An arginine stood at the centre of the modelled site, ringed by side chains from both halves of an antibody Fv. It belonged to the target, a helix-turn-helix type 11 domain-containing protein from Gammaproteobacteria. All structures and binding outcomes described here were computed by a predictive model, not measured.

Target sequence: MTDGYSKTKTSYYRRLYVAFLIDSGTNTVQGLLDATEMPKRTLQDTLKALSDLDIVIESRGGTKSASYKVQSWGAIDKNWIENNLQHVKGVLQYP

Starting Fv, numbered sequentially along each chain: VH: QVQLQQSGPRLVRPSQTLSLTCAISGDLNPNTEYEWSWIRQSPSRGLEWLGRTVSYDDDINDYAVSVKSRITVNPDTSRNQFTLQLNSVTPEDTALYYCARAEYIGRYTFIGYWGQGTLVTVSS VL: QSALTQPASVSGSPGQSITISCTGTSSNIGGDGDVTWYQQHPDKAPKVLLYYDSKRASGVSSRFSGSKSGNTASLTISGLQAEDQADYHCSSTDSSLLYVFGGGTKLTVL

Predicted structure:
């Protein structure tokens, strides 16, 4: 049994990581599921919760396949996420 | 095997709070990303999903519009339980109440584990 | 009123096939809402038959099949048997990720 990180930290990092993946080009539901191995419903919850951090995403394409784009990061420094990516993934225990 | 065991009163007076508890056993890992729900069933309305809480985000608590002003669903991770509180009950809240947990197959999610139900009567 | 519309009852004879419909809207079944079908015998909790519109749960007979087109999902039971007499419920999720259920269908095997 490992001592886990707080739910506050893991939920915060999950939102950051999903937004980072979208911004980096992994921007479809299937791509995000493959990259994180999370349940689809957890991903849907996370996408909806991004606006709680003032991270604004837009769904693009209404005719073929939907993709997401990060419109605004709010106060979040996306460079920090990129520079600390292995730490973020380790906290989440994501591949 | 995941098992859900319900407890709580079977008779509640109008205007009081209905409180039910669901104890979960057989879970593989309490830190797993789980979703827990309460659902009720009555002859007139069939199955009615009431609300959920999730293990992975304290800010995610969703409730059906019909009960949203009166309901709280709370996890108790230390006891591997979760609770329903429904305030200001009326006879229309009389129903068979189920607790339930999401089941995961691959990345697919559905409500797959159900308690045996608690019939709650709201009557003076 | 239920968010998803099911017929109140259907009936069939042993050996026949029957279909139960479940109709929603573009915000649930017609959108991203995956459909789950449940069988419920008297005095029992619902049991999952199908998830993700058409995938059978473990141990469920291939006589049960599901499909979805537009806003409508269908459960088909082929080779109807006496033990299939039960209530059948559909569920989906809406655009707010809330679960919604149909009103239920009572299947009678004559």
């Amino acid at each position: 049994m490992t001592d886990g990180y707080s739910k506050t930290k893991t939920s915060y990092y999950r939102r950051l990581y999903v937004a980072f993946l979208i911004d980096s080009g992994t921007n479809t539901v299937q791509g995000l599921l493959d990259a994180t191995e999370m349940p689809k419903r957890t991903l849907q919850d996370t996408l909806k919760a991004l606006s709680d951090l003032d991270i604004v995403i837009e769904s693009r394409g209404g005719t073929k396949s939907a993709s997401y784009k990060v419109q605004s990061w709010g106060a979040i420094d996306k460079n920090w996420i990129e520079n600390n990516l292995q730490h973020v993934k380790g906290v989440l225990q994501y591949p | 095997q995941v098992q859900l065991q319900q407890s709580g009163p079977r008779l509640v007076r109008p205007s009081q709070t209905l409180s039910l508890t669901c104890a979960i056993s057989g879970d593989l890992n309490p830190n797993t990303e789980y979703e827990w729900s309460w659902i009720r069933q009555s002859p007139s309305r069939g199955l009615e999903w009431l609300g959920r809480t999730v293990s992975y985000d304290d800010d995610i608590n969703d409730y059906a519009v019909s009960v949203k002003s009166r309901i709280t669903v709370n996890p108790d991770t230390s006891r591997n339980q979760f609770t329903l509180q429904l305030n200001s009950v009326t006879p229309e809240d009389t129903a068979l109440y189920y607790c339930a947990r999401a089941e995961y197959i691959g990345r697919y999610t559905f409500i797959g584990y159900w308690g045996q139900g608690t019939l709650v009567t709201v009557s003076s | 009123q239920s968010a998803l519309t099911q017929p109140a009852s259907v009936s069939g004879s042993p050996g026949q096939s029957i279909t139960i419909s479940c109709t929603g809207t573009s915000s649930n079944i017609g959108g991203d809402g995956d459909v789950t079908w449940y069988q419920q015998h008297p005095d029992k909790a619902p049991k999952v038959l199908l998830y993700y519109d058409s995938k059978r749960a473990s141990g469920v007979s291939s006589r049960f099949s599901g499909s979805k087109s537009g806003n409508t999902a269908s459960l088909t039971i082929s080779g109807l048997q006496a033990e299939d007499q039960a209530d059948y419920h559909c569920s989906s999720t809406d655009s707010s990720l809330l679960y919604v259920f149909g009103g239920g269908t009572k299947l009678t095997v004559l």

That arginine, target R41, initially formed a salt bridge with heavy-chain E35 and hydrogen bonds with light-chain Y99 and the backbone of light-chain L97. One helical turn away, target D45 met heavy-chain R52, Y56 and I60 of CDR-H2.

The first step, heavy-chain D58T/I60E with light-chain D32Y, gave a large predicted loss. Heavy-chain D58 had paired with target K7 and I60 had rested against target D45, while light-chain D32 only grazed target K40. The variant could not be placed reliably, but removing a salt bridge and setting one carboxylate beside another were plausible costs.

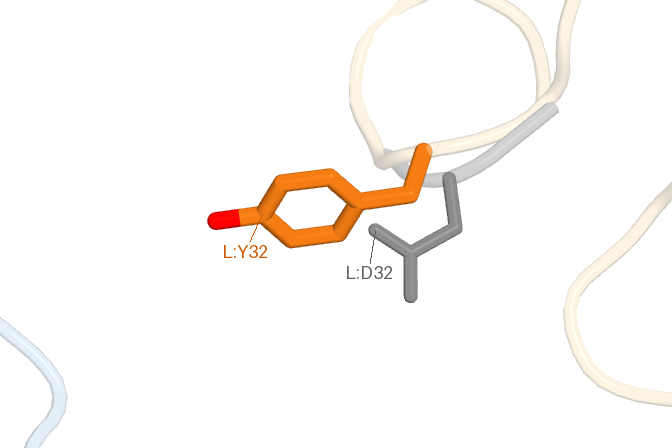
Light-chain D32Y is overlaid on the earlier pose, with the old side chain gray and the new orange; target residues, blue in other close-ups, are too distant to appear. Here and below, any dashes link polar atoms that lie close in one sampled model; only those that persist from model to model count as bonds in the text.

Heavy-chain E35Q/R52K/Y56R was predicted to bind far more weakly. It neutralized the acid paired with target R41, shortened the base paired with target D45, and replaced a ring lying on target T42. No dependable pose emerged, although added positive charge near target R41 may have been repulsive.

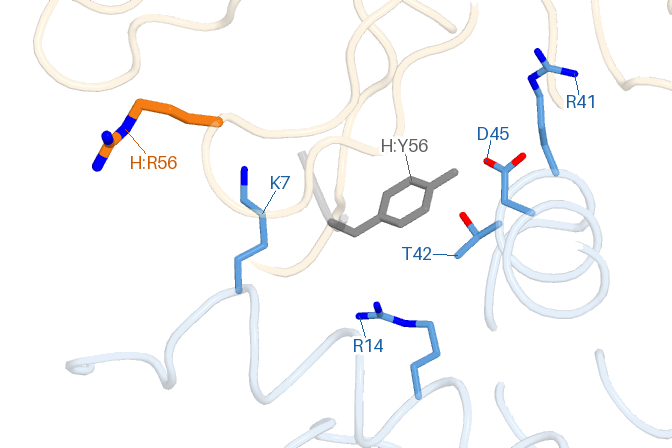
Heavy-chain Y56R is overlaid on the earlier pose beside target R14, R41, T42 and D45.

Heavy-chain E33D/D58P/R107K brought a predicted gain and became the working design. In CDR-H1, the shorter D33 left target R14 and Y94 to lie against target P39 and T42, hydrogen bonding to the threonine. Heavy-chain P58 still touched target K7, though the salt bridge and a backbone bond from heavy-chain S55 disappeared. In CDR-H3, K107 gave up a hydrogen bond to target L33 but kept its packing there and its main-chain bond to target K40. The new fit of D33 may have outweighed these losses, but no mutation was tested alone.

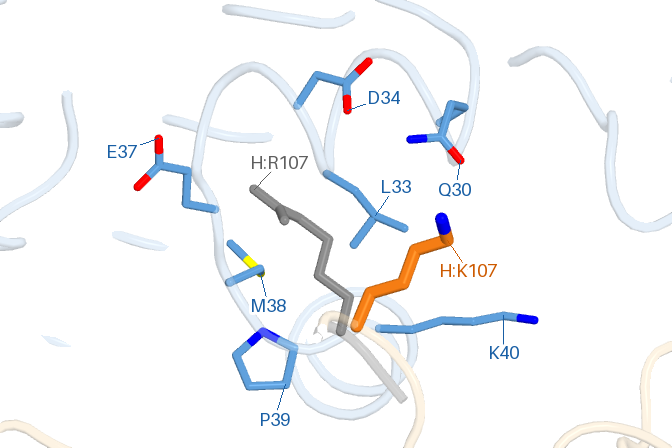
Heavy-chain R107K is shown with target L33, D34, E37 and K40.

With heavy-chain R52D/V54K/Y56W, predicted binding fell steeply. In CDR-H2, D52 now paired with target R41 and K54 with target D45, although the lysine also approached R41. The tryptophan preserved packing but lacked the tyrosine's hydrogen bonds to target R14 and D45, and heavy-chain D33 lost its bond to target T42. New salt bridges apparently could not compensate.

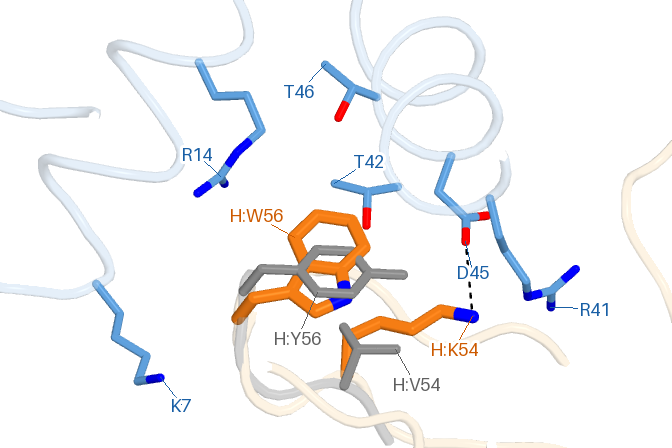
Heavy-chain V54K/Y56W is shown with target R14, R41, T42 and D45.

Heavy-chain S55G with light-chain S96G/L97D was predicted to bind much worse. Heavy-chain position 55 remained marginal, but both CDR-L3 positions let go, losing backbone bonds to target K48 and R41 and the leucine's packing against target Q44 and D45. An aspartate probably suited the neighbourhood of D45 poorly, and glycine may have loosened the loop.

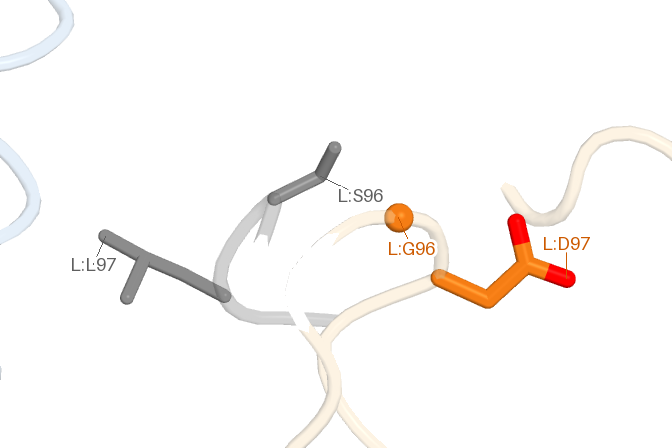
Light-chain S96G/L97D is shown with the old binder overlaid on the new pose and no target residue within range.

Combining heavy-chain E35Y/R52Y with light-chain Y99A produced a large predicted loss. The original residues had supplied countercharges for target R41 and D45 and a ring against R41. Tyrosines carry no charge and alanine has little reach, but the pose was too uncertain to show what replaced those contacts.

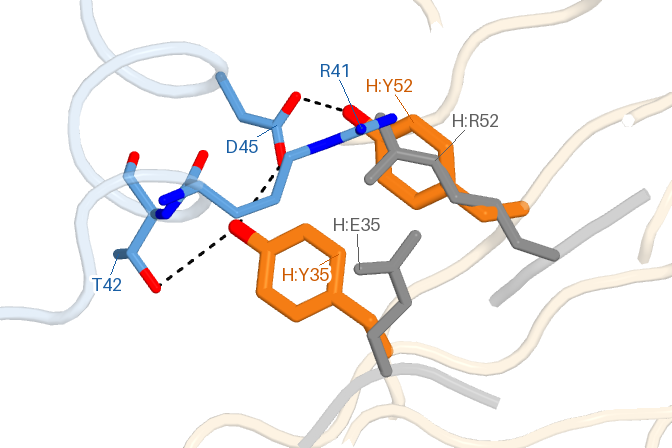
Heavy-chain E35Y/R52Y is shown with target R41, T42 and D45.

Heavy-chain N31Y/E35R/R52Y was predicted to bind far more weakly. Heavy-chain N31 had only skimmed target T2 and Q93, whereas the other mutations reversed the charge facing target R41 and removed the one facing target D45. Without a reliable pose, electrostatic mismatch remained an inference.

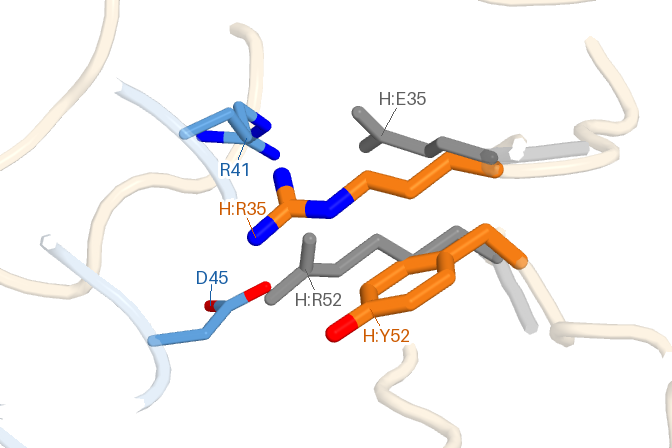
Heavy-chain E35R/R52Y is overlaid on the earlier pose beside target R41 and D45.

The next step, heavy-chain S55W with light-chain D34Q/Y99E, led to a large predicted loss. The tryptophan reached target K7, and light-chain E99 formed a salt bridge with target R41 in place of the tyrosine's packing and hydrogen bond. However, light-chain Q34 lost the salt bridge to target K40, and heavy-chain Y56 its backbone bond to target R14. A countercharge for the arginine seemed a poor trade for all this.

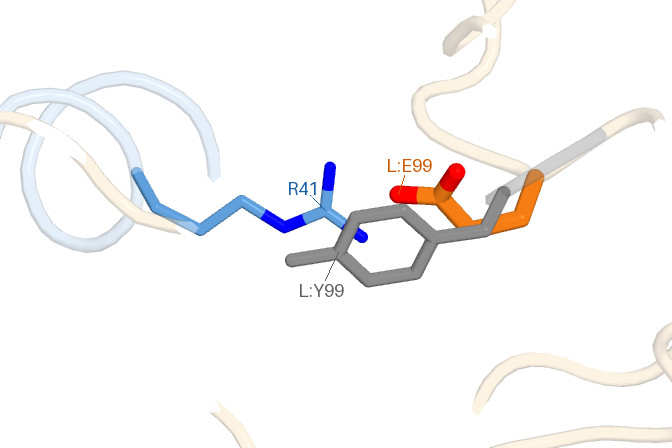
Light-chain Y99E is shown with target R41.

Heavy-chain E35H/I60R/K107T was predicted to bind much worse. The replaced residues had touched target R41, D45 and L33, respectively. Arginine might in principle have paired with D45, and threonine may have been too short to reach L33, but no trustworthy pose was available to test either idea.

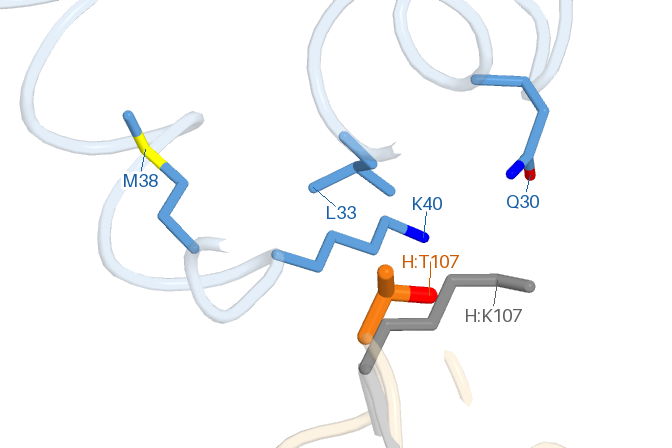
Heavy-chain K107T is overlaid on the earlier pose beside target Q30, L33, M38 and K40.

For heavy-chain D33M/R52Q with light-chain Y99F, the predicted loss was large. Methionine touched target T42 without hydrogen bonding, and glutamine exchanged the salt bridge to target D45 for a hydrogen bond to target R41. Phenylalanine stayed against R41 but had no hydroxyl to bond with it. Together, these changes suggested that packing alone was insufficient on this polar surface.

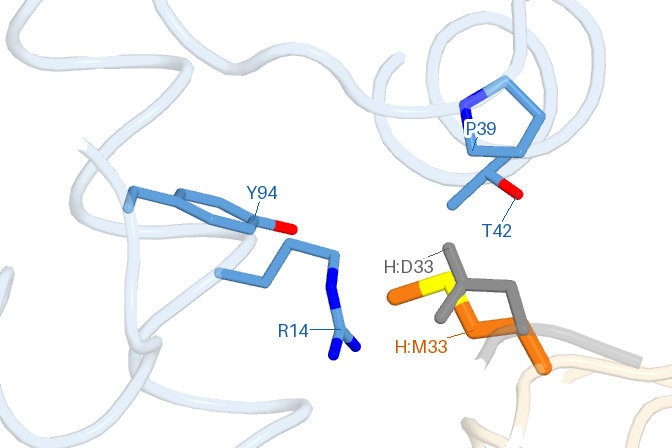
Heavy-chain D33M is shown with target R14, P39, T42 and Y94.

Heavy-chain N31T/P58D/K107Y left predicted binding about the same and was not carried forward. The threonine stayed peripheral, while the aspartate restored the salt bridge to target K7. The tyrosine spread across target L33, D34 and E37, hydrogen bonded to the first two, and kept the main-chain bond to target K40. These positions seemed tolerant, although the richer contacts brought no net benefit.

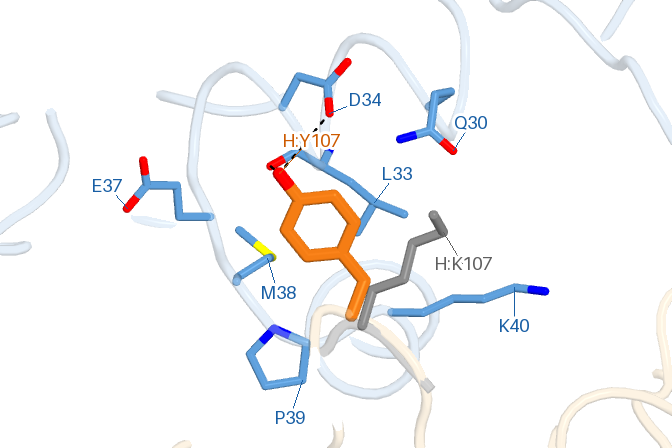
Heavy-chain K107Y is shown with target L33, D34, E37 and K40.

Heavy-chain I111R with light-chain G33N/S96N was predicted to bind far more tightly, and all three mutations entered the working design. Neither heavy-chain R111 nor light-chain N33 touched the target consistently, and light-chain N96 simply kept the backbone bond to target K48. Elsewhere, heavy-chain P58, Y104 and K107 gained packing against target T8, R41 and E37, respectively, while R41 lost its salt bridge to heavy-chain E35 and its contact with heavy-chain T109. The loops may have settled differently, but the mutated residues' own contacts did not explain the gain.

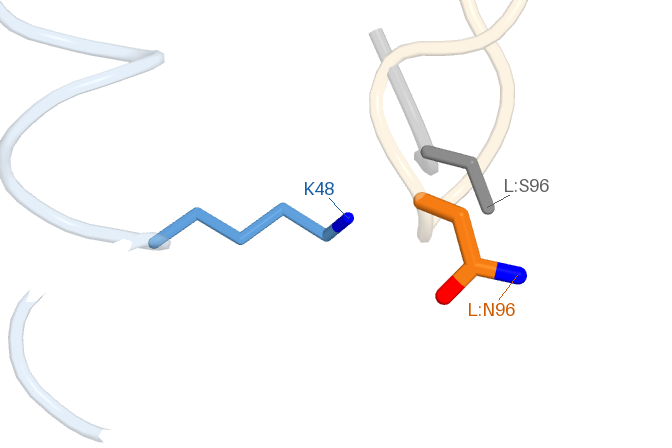
Light-chain S96N is shown with target K48.

Heavy-chain R52K/Y108K with light-chain Y99R gave a predicted loss. Heavy-chain K52 preserved the salt bridge to target D45, but K108 abandoned the tyrosine's hydrogen bond to target Q30 and its packing against target L33 and K40. Light-chain R99 put a positive charge beside target R41, where a hydrogen bond had been. The two tyrosine replacements were thus the likelier causes.

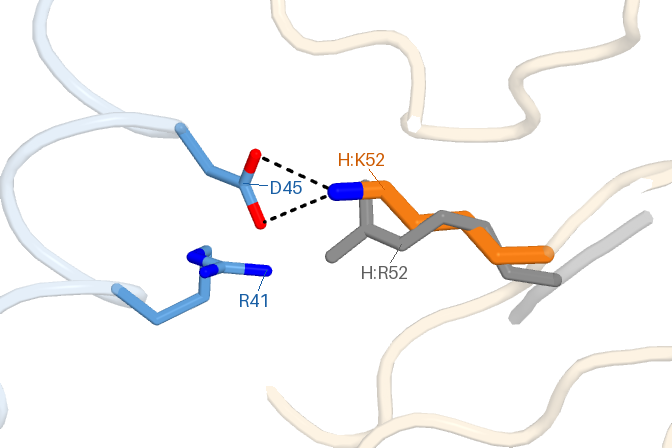
Heavy-chain R52K is shown with target R41 and D45.

After heavy-chain R52Y/D57Q/D59E, the Fv was predicted to bind far worse. Both CDR-H2 aspartates had paired with target R15, and the arginine with target D45. Removing two of these charges plausibly undermined the loop's hold, though the model found no convincing placement.

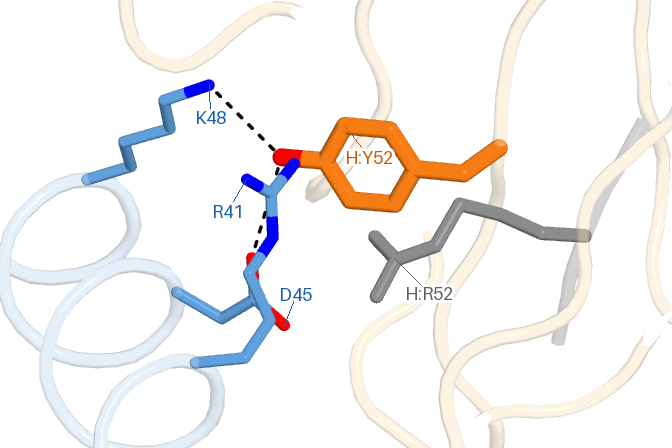
Heavy-chain R52Y is shown with target R41, D45 and K48.

Heavy-chain N31L/S55N/P58L caused a large predicted loss. The Fv adopted a different pose, in which its L31 had left target M1, its N55 only brushed that residue, and its L58 lay against target S11 and T42 instead of K7 and T8. Because aspartate had also served at position 58, loss of proline's rigidity alone seemed an unlikely explanation.

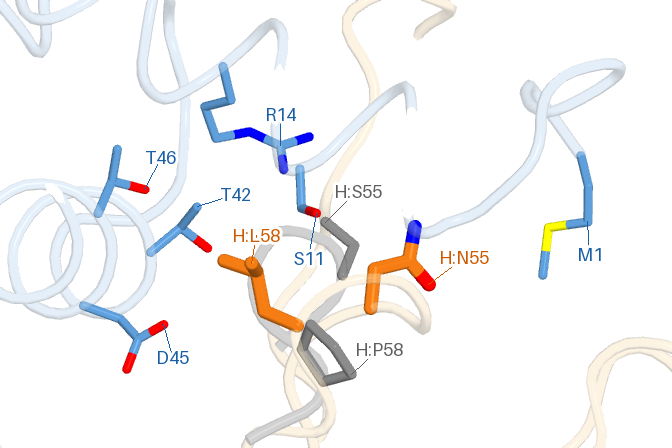
Heavy-chain S55N/P58L is shown with the old binder overlaid on the new pose, near target M1, S11 and T42.

Heavy-chain Y56L with light-chain Y52W/L97N was predicted to bind much more weakly. Heavy-chain L56 touched only target R14, giving up the tyrosine's hydrogen bonds and its packing against target T42 and D45. In CDR-L2, W52 lost contact with target K40. Light-chain N97 kept the leucine's contacts and added a bond to the backbone of target Q44, so the other mutations looked more costly. Heavy-chain E35 regained its salt bridge to target R41, without rescuing the variant.

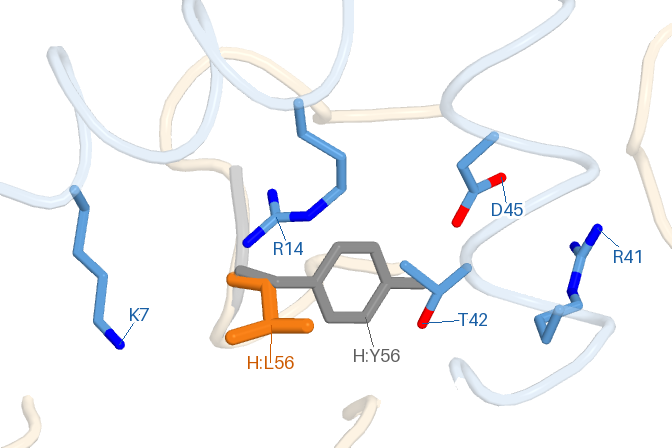
Heavy-chain Y56L is shown with target R14, R41, T42 and D45.

The best design overall carried heavy-chain E33D/D58P/R107K/I111R and light-chain G33N/S96N. It had a confidently modelled interface and was predicted to bind far better than the starting Fv.

Its sequence: VH: QVQLQQSGPRLVRPSQTLSLTCAISGDLNPNTDYEWSWIRQSPSRGLEWLGRTVSYDPDINDYAVSVKSRITVNPDTSRNQFTLQLNSVTPEDTALYYCARAEYIGKYTFRGYWGQGTLVTVSS VL: QSALTQPASVSGSPGQSITISCTGTSSNIGGDNDVTWYQQHPDKAPKVLLYYDSKRASGVSSRFSGSKSGNTASLTISGLQAEDQADYHCSSTDSNLLYVFGGGTKLTVL

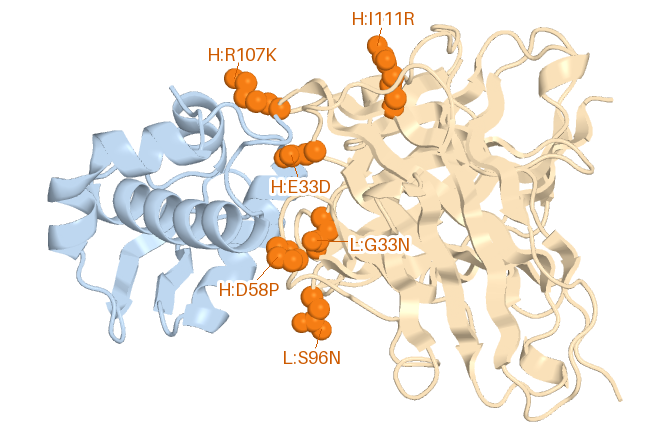
The whole final complex is shown with the target pale blue, the binder pale orange and the mutated side chains as orange spheres.

The predictions favored tyrosines around the target's central stretch: heavy-chain Y56 against T42 and D45, heavy-chain Y104 and light-chain Y99 at R41, and heavy-chain Y108 and light-chain Y52 at K40. They also favored matched charges, with heavy-chain R52 facing target D45, heavy-chain D57 and D59 facing target R15, and light-chain D34 facing target K40. A short hydrogen-bonding side chain at heavy-chain 33 suited target T42. Heavy-chain 107 and light-chain 96 bonded through their backbones and accepted more than one side chain, while light-chain L97 supplied both a backbone bond and packing. Heavy-chain R111 and light-chain N33/N96 were favored as a set, for reasons that remained unclear.

Because mutations came in groups, these preferences were inferences. The predictions disfavored adding positive charge beside target R41, placing acids beside target D45, and replacing the interface tyrosines. Every step that replaced heavy-chain E35 also gave a predicted loss, even though its salt bridge was dispensable. Overall, they favored preserving the network around target R41 and D45 over rebuilding it for extra salt bridges.